How does a small helical protein grip a surface made largely of loops, where nonpolar side chains and open backbone lie among charged groups? That is the problem posed by this site on a flagellar protein from Alkalicoccobacillus. Burying nonpolar surface is generally favorable, but every polar group that gives up its water needs a suitable partner.

The target sequence, which may be one domain of the protein: MSELANCSKCGSLYVQSFRSICSSCYKKQEEDFKLVSGYMRQKDHRMATMLDVCAHTGVEERTIRQFIREGRLLVAAFPNLGYPCESCGNMIQSKRLCAQCQRELNAEIASLTEQESTKSSTNPNRTKQSRLNQFL

The starting design, an 83-residue minibinder: GKEERRRELEARLAALEAMRAEVERMLEMVAVRIFALADNPNKSGDDEAEIQALGRINKALWQAKESLEKQMWETRQALAALN

A model of the two together, with the target as the first chain:
């Protein structure tokens, strides 16, 4: 049975699917990806900044950052296409957090899990770790 | 029957999950390799060609991941309809 959901980009109602955005926003996103990836494939553009890419493609910086964070657009060979780690501000070219901040977060999660086990006397629960890998 | 179909759909979902996990692993390997090549100050023309090829592979793997996610969603919908 089809259910309605709100698009996470524009807020419009759409028929729920495996995507969190409506078909209109999905089409825009895919057009934007083609513009950005096409611009970056040209050898002359190796030194492009984020401003250069935005200006020449018309694509918003936040959309370009999204492509990079999710690993869809790999910019390792583009030294001027970095953005700040959300935790420490160091410039990164992938994901949301630099390696160090990610390790610190993982350590905090492990500590909180240990605290919950200490507080709880319940049976060891079945885990879904194999199902917690990145769908993204 | 209904129980047999549920087991069939669960097996399909498990197979799709395994394939998606393998694609995710490949995406990570591609990213690691591209960053290693890009970080080398003595890159050769062969290294530059490999970076370009890995970029195309990354794009194809992302398309495969999306296809698998769609199939997993469809399978979950079919399971929900049995309940």

Every structure and effect described here comes from a computer prediction of the interface, and none has been measured. Each design is made from the best one so far, the incumbent, and compared with it.

At the start, the binder's first helix sets Ile34, Phe35 and Ala38 against a target loop bearing Leu74, Ala76 and Ala77. Its second helix runs from Glu48, beside target Arg46, to Trp73, beside target Phe18. All mutations are in the binder.

What verdict describes the predicted effect of Arg20→Tyr/Ala38→Gly/Met72→His on binding?

Prediction: Decline, and a large one. The variant cannot be placed reliably on the target. Binder Arg20 and Met72 have no lasting target contacts in the incumbent, whereas Ala38 rests on target Ala76 and Ala77. Glycine removes that methyl group and tends to loosen a helix, so it is a reasonable suspect, though the three mutations cannot be separated.

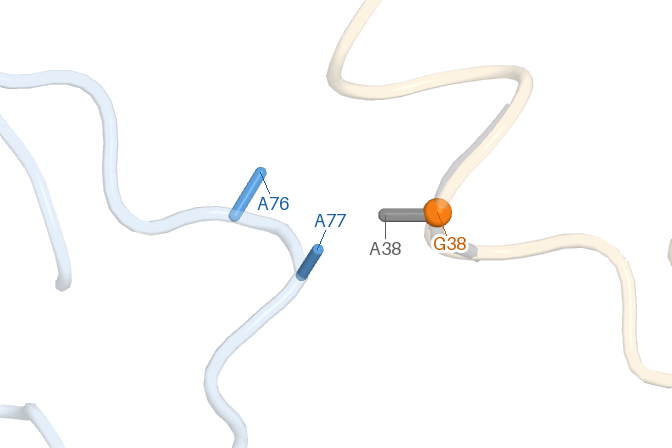
Ala38→Gly is overlaid on the earlier pose near target Ala76 and Ala77, with the old side chain gray, the new one orange and target residues blue. Here and below, any dashes link polar atoms that lie close in one sampled model; the text goes by what most predictions agree on, which may be fewer bonds.

Is the Ala11→Glu/Lys65→His/Trp73→Tyr design expected to bind more strongly than the incumbent?

Prediction: No, far weaker. Again no trustworthy complex emerges. Of the three original residues, only Trp73 touches the target steadily, at Ser17 and Phe18. The smaller tyrosine ring may cover that loop less well, but the other two mutations could also contribute.

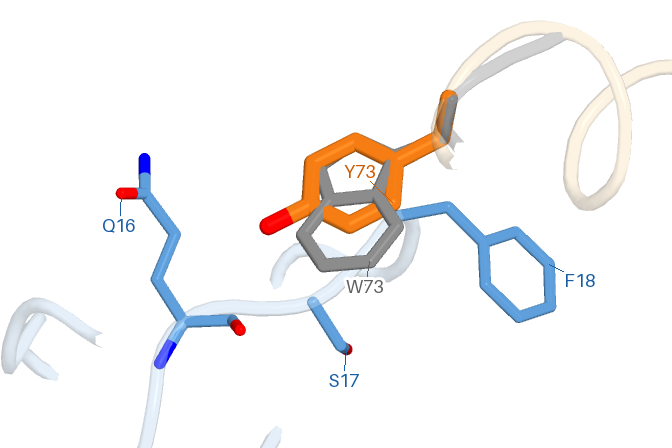
Trp73→Tyr is laid onto the earlier pose beside target Gln16, Ser17 and Phe18.

Is modelled binding lower or higher after Lys70→Glu?

Prediction: Much lower. Binder Lys70, on the second helix, lies against target Phe18, and with glutamate there the binder finds no dependable position. With no new contacts to inspect, the cause remains open.

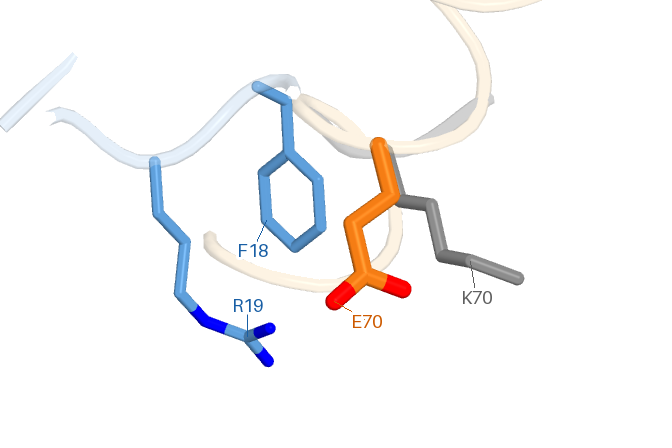
Lys70→Glu is superimposed on the earlier pose with target Phe18 and Arg19.

What is the computed consequence of Ile34→Tyr for binding?

Prediction: Decline, by a wide margin. Binder Ile34 makes a nonpolar contact with target Leu74, while the tyrosine variant has no convincing placement. Perhaps the interface, as it stands in this design, cannot adjust to the larger ring.

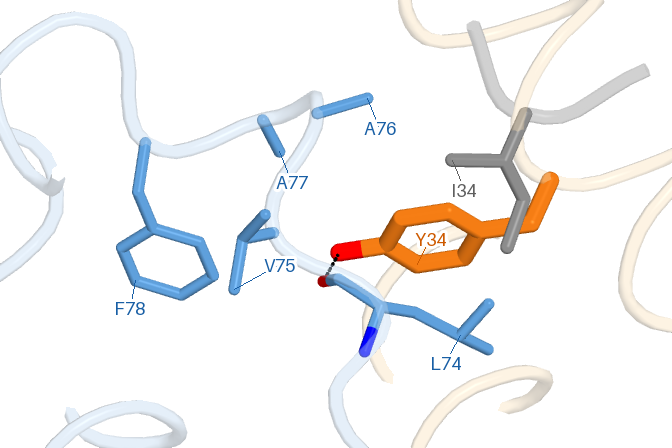
Ile34→Tyr is shown with the target loop from Leu74 to Phe78.

Does Glu48→Arg give a stronger predicted binder than the incumbent?

Prediction: No, about equivalent. Binder Glu48 forms a salt bridge with target Arg46, and the arginine that replaces it has no regular partner. Elsewhere, binder Glu69 comes to rest on target Phe18. The bridge appears dispensable, perhaps because water competes well for exposed charges. The starting design remains the incumbent.

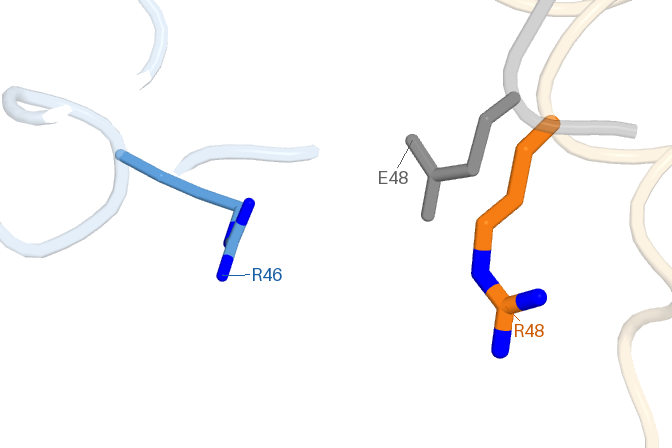
Glu48→Arg is shown with target Arg46.

After Lys59→Glu, should we expect lower or higher binding?

Prediction: Higher. Binder Lys59, midway along the second helix, holds a positive charge close to target Arg41. Glutamate turns that pairing into a salt bridge and also leans on target Phe33, so trading repulsion for attraction is the likely explanation.

Contacts shift elsewhere too. Binder Ile51, Glu66 and Glu69 gain packing against target Ala77, Tyr26 and Phe18, respectively, while binder Glu28 loses its bridge to target Lys95. This design becomes the incumbent, and Glu59 is carried forward.

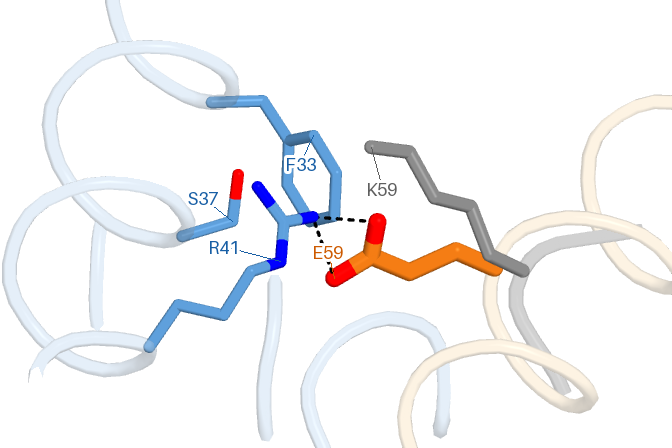
Lys59→Glu appears among target Phe33, Ser37 and Arg41.

Which verdict sums up the modelled effect of Glu48→Asp/Asn58→Ile/Glu66→Gly on binding?

Prediction: Decline. Binder Asp48 keeps the bridge to target Arg46. Binder Asn58, however, hydrogen-bonds to the backbone of target Gly71 and Arg72, which an isoleucine side chain cannot do, although it sits against target Arg72 and Leu74. Binder Glu66 bridges to target Arg19, hydrogen-bonds to Tyr26 and touches both Tyr26 and Phe18, whereas glycine only grazes Phe18.

Binder Glu59 also switches from target Arg41 to Arg72, and binder Lys43 and Glu59 come near like charges. The lost polar bonds at positions 58 and 66 plausibly matter, but neither mutation is tested alone. None of the three is kept.

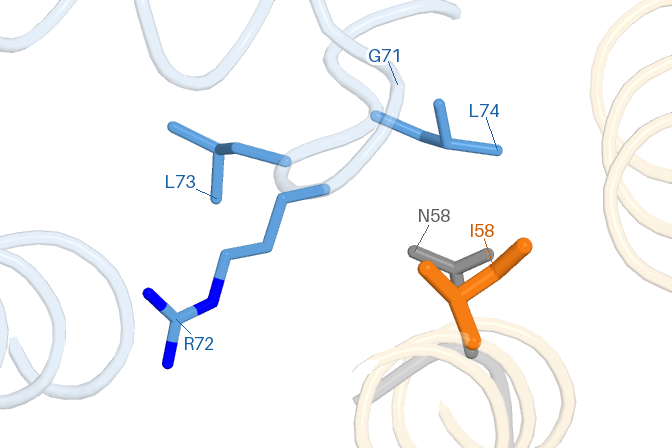
Asn58→Ile is drawn against target Gly71, Arg72, Leu73 and Leu74.

Is Glu48→Asn/Trp62→Tyr/Lys70→Ile computed to bind more tightly than the incumbent?

Prediction: No, much more weakly. Binder Trp62 spreads across target Glu70, Gly71 and Arg72, while tyrosine reaches only Arg72. Binder Asn48 gives up the bridge to target Arg46, and binder Ile70 still meets target Phe18, although nearby Glu66 stops packing against target Phe18 and Tyr26. Since losing the Arg46 bridge is tolerated in an earlier design, suspicion falls on the smaller ring or the disturbance around Phe18.

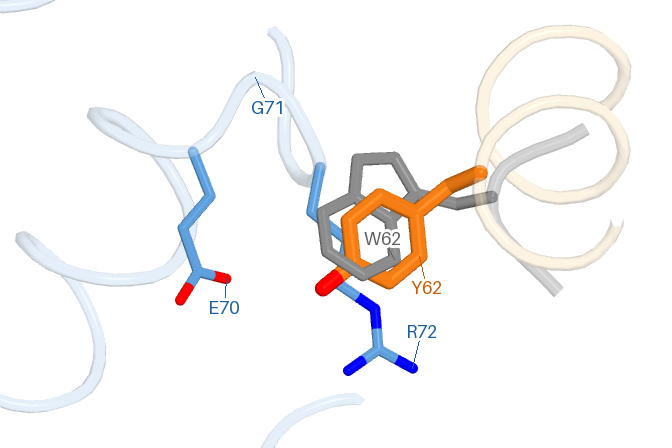
Trp62→Tyr is shown beside target Glu70, Gly71 and Arg72.

Does predicted binding end up lower or higher with Ala38→Ser/Gln52→Leu/Glu66→Ala?

Prediction: Lower. Binder Ser38 stays against target Ala76 and Ala77 and adds a hydrogen bond to the Ala77 backbone. Leucine at binder position 52 loses only glancing contacts with target Arg41 and Arg46. Binder Ala66 forfeits the bonds to target Arg19 and Tyr26 and scarcely reaches Phe18. Both designs that remove Glu66 fare worse, which suggests that its long acidic side chain is useful, though each carries other mutations.

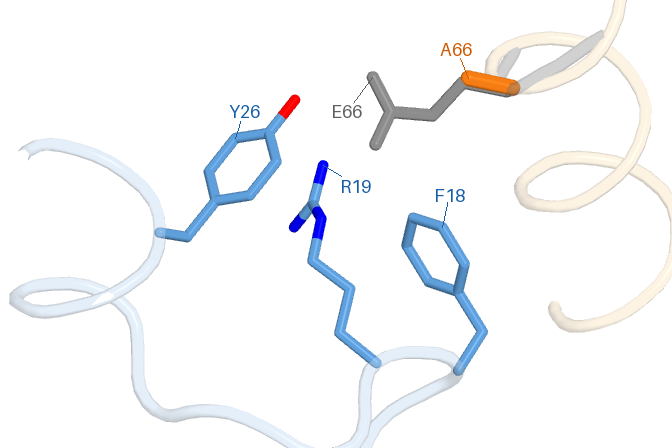
Glu66→Ala appears with target Phe18, Arg19 and Tyr26.

What verdict describes the expected effect on binding of Ile34→Tyr in the present incumbent?

Prediction: Improvement. Where isoleucine touches only target Leu74, tyrosine covers Leu74, Ala76 and Ala77 and hydrogen-bonds to the Leu74 backbone. A ring tipped with a hydroxyl seems well suited to a loop offering both nonpolar side chains and free backbone. Binder Trp73 also gains contact with target Gln16.

The same mutation fares very badly in the starting design, and the two backgrounds differ only at position 59. Glu59 may seat the binder in a way that lets the ring fit. Tyr34 joins it in the new incumbent.

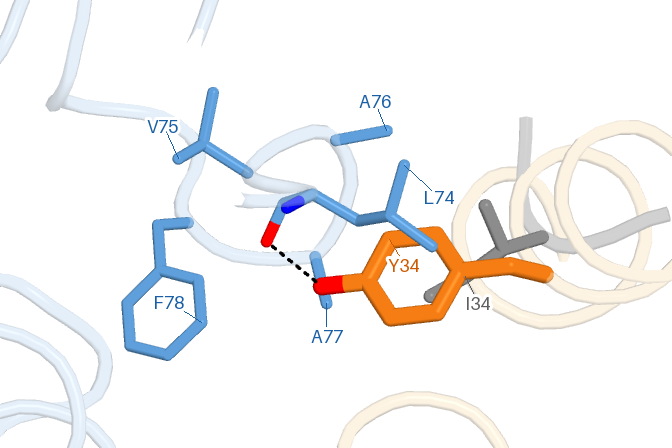
Ile34→Tyr is drawn beside target Leu74, Val75, Ala76, Ala77 and Phe78.

Is the Arg56→Ala design a stronger modelled binder than the incumbent?

Prediction: No, essentially equivalent. Binder Arg56 sits near target Arg41, and alanine removes that like charge without making a contact of its own. Unlike Glu59, it adds no attraction, which may be why so little changes. Arg56 stays.

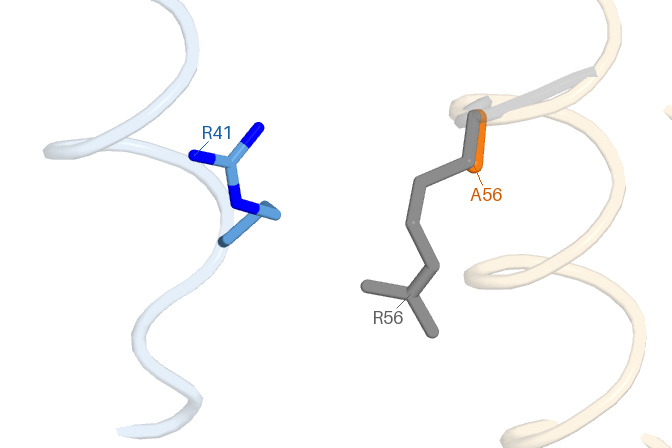
Arg56→Ala is shown near target Arg41.

Is computed binding lower or higher when Lys70→Glu is made in this incumbent?

Prediction: Neither; essentially the same. Lysine and glutamate both lie against target Phe18, presumably through their methylene groups. The mutation is very costly in the starting design, so an interface with Glu59 and Tyr34 seems more tolerant of it. The incumbent is unchanged.

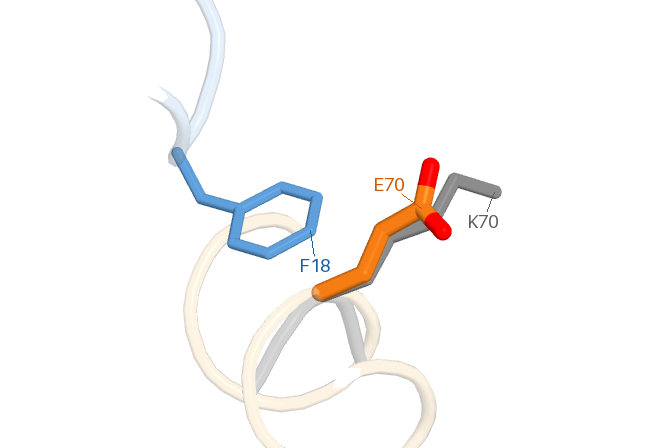
Lys70→Glu is shown next to target Phe18.

What change in binding is predicted for Tyr34→His?

Prediction: None, or nearly so. Histidine keeps contact with target Leu74 and Ala76 but lacks the tyrosine's backbone hydrogen bond and its reach to Ala77. This tempers our account of tyrosine: a flat ring against the loop may matter more than the hydrogen bond. The incumbent retains Tyr34.

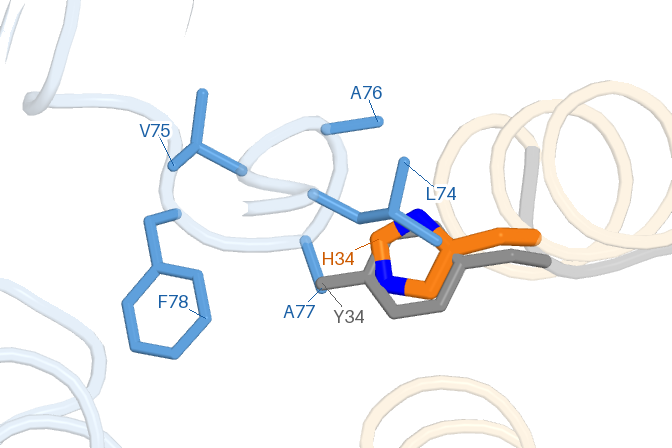
Tyr34→His appears along the target loop from Leu74 to Phe78.

Should we expect Glu24→Lys/Leu27→Arg/Lys70→Glu to bind more strongly than the incumbent?

Prediction: Yes, more strongly. Binder Leu27, on the first helix, has no stable target contact, but the longer arginine donates a hydrogen bond to the backbone of target Glu70. The binder's own Glu70 lies on target Phe18 as the lysine does, and position 24 has no steady partner with either residue. Meanwhile, binder Glu59 gains a bridge to target Arg72 while nearing the like charge of target Glu30, and binder Glu66 loses its hydrogen bond to target Tyr26.

Because Lys70→Glu alone is about neutral in this background, Arg27 is an appealing explanation, but its effect is not separated from that of Lys24 or of the combination. All three mutations pass into the new incumbent.

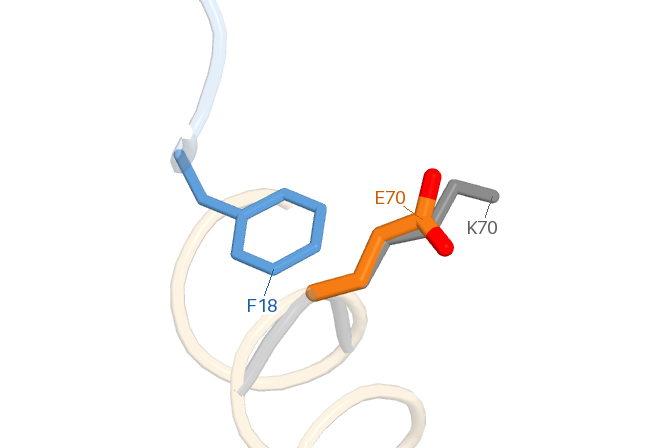
Lys70→Glu is drawn with target Phe18.

Is expected binding lower or higher after Glu59→Lys?

Prediction: Far lower. In the incumbent, binder Glu59 rests on target Phe33 and pairs with target Arg72. Restoring lysine leaves no reliable arrangement of the complex. Although target Glu30 is nearby, the arginines of this patch appear to decide which charge suits it, and Glu59 stays.

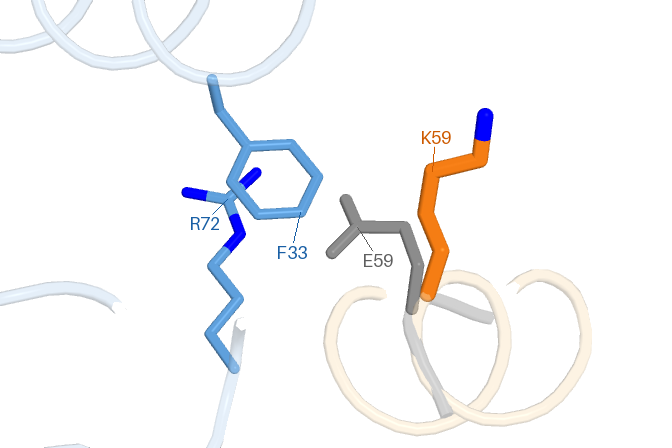
Glu59→Lys is overlaid on the earlier pose beside target Phe33 and Arg72.

Which word captures the computed effect of Lys2→Arg on binding?

Prediction: None, to a close approximation. Binder position 2 lies at the start of the first helix, where neither residue engages the target, and the swap preserves the charge. Lys2 is retained.

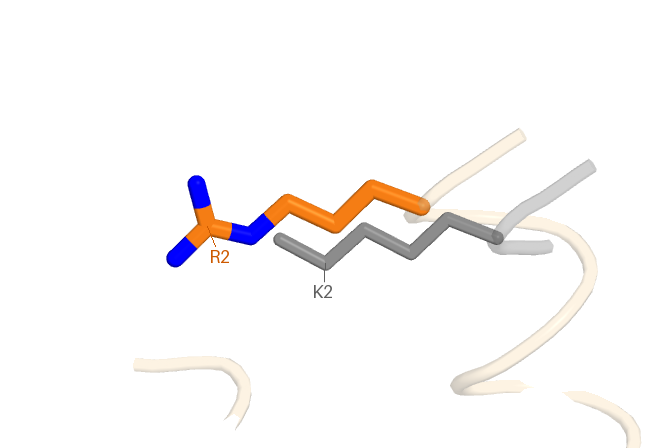
Lys2→Arg is shown with no target residue close enough to draw.

The best design overall thus carries Glu24→Lys/Leu27→Arg/Ile34→Tyr/Lys59→Glu/Lys70→Glu. It is predicted to bind far better than the starting design, and its interface is modelled with confidence.

Its sequence: GKEERRRELEARLAALEAMRAEVKRMREMVAVRYFALADNPNKSGDDEAEIQALGRINEALWQAKESLEEQMWETRQALAALN

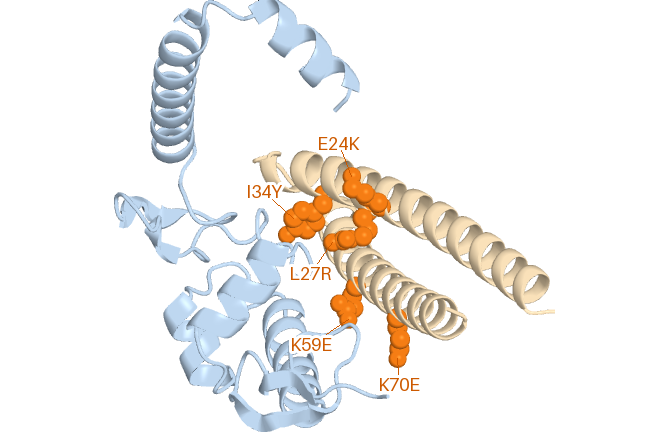
The whole final complex is shown with the target pale blue, the binder pale orange and the side chains that differ from the start as orange spheres.

What, then, does this target want from a binder? The predictions most clearly favor glutamate at binder position 59, facing target Phe33 and the neighboring Arg41 and Arg72. With that in place, they favor a ring at position 34, tyrosine or histidine, against the target's Leu74 loop, with Phe35 and a small Ala38 alongside. Arginine at binder position 27, reaching the target backbone, belongs to a favored combination.

Designs with several mutations suggest, less firmly, keeping binder Asn58 for backbone hydrogen bonds, Glu66 for its bridge to target Arg19, and the broad rings of Trp62 and Trp73 over target Arg72 and Phe18, respectively. The single mutations tried at binder positions 2, 48 and 56 make little predicted difference.

The predictions disfavor lysine at binder position 59 and, more tentatively, glycine at 38 or smaller side chains at 62, 66 and 73. They also caution against judging a residue apart from its background, since binder Tyr34 and Glu70 each fare very badly in the starting design and both are present in the best one.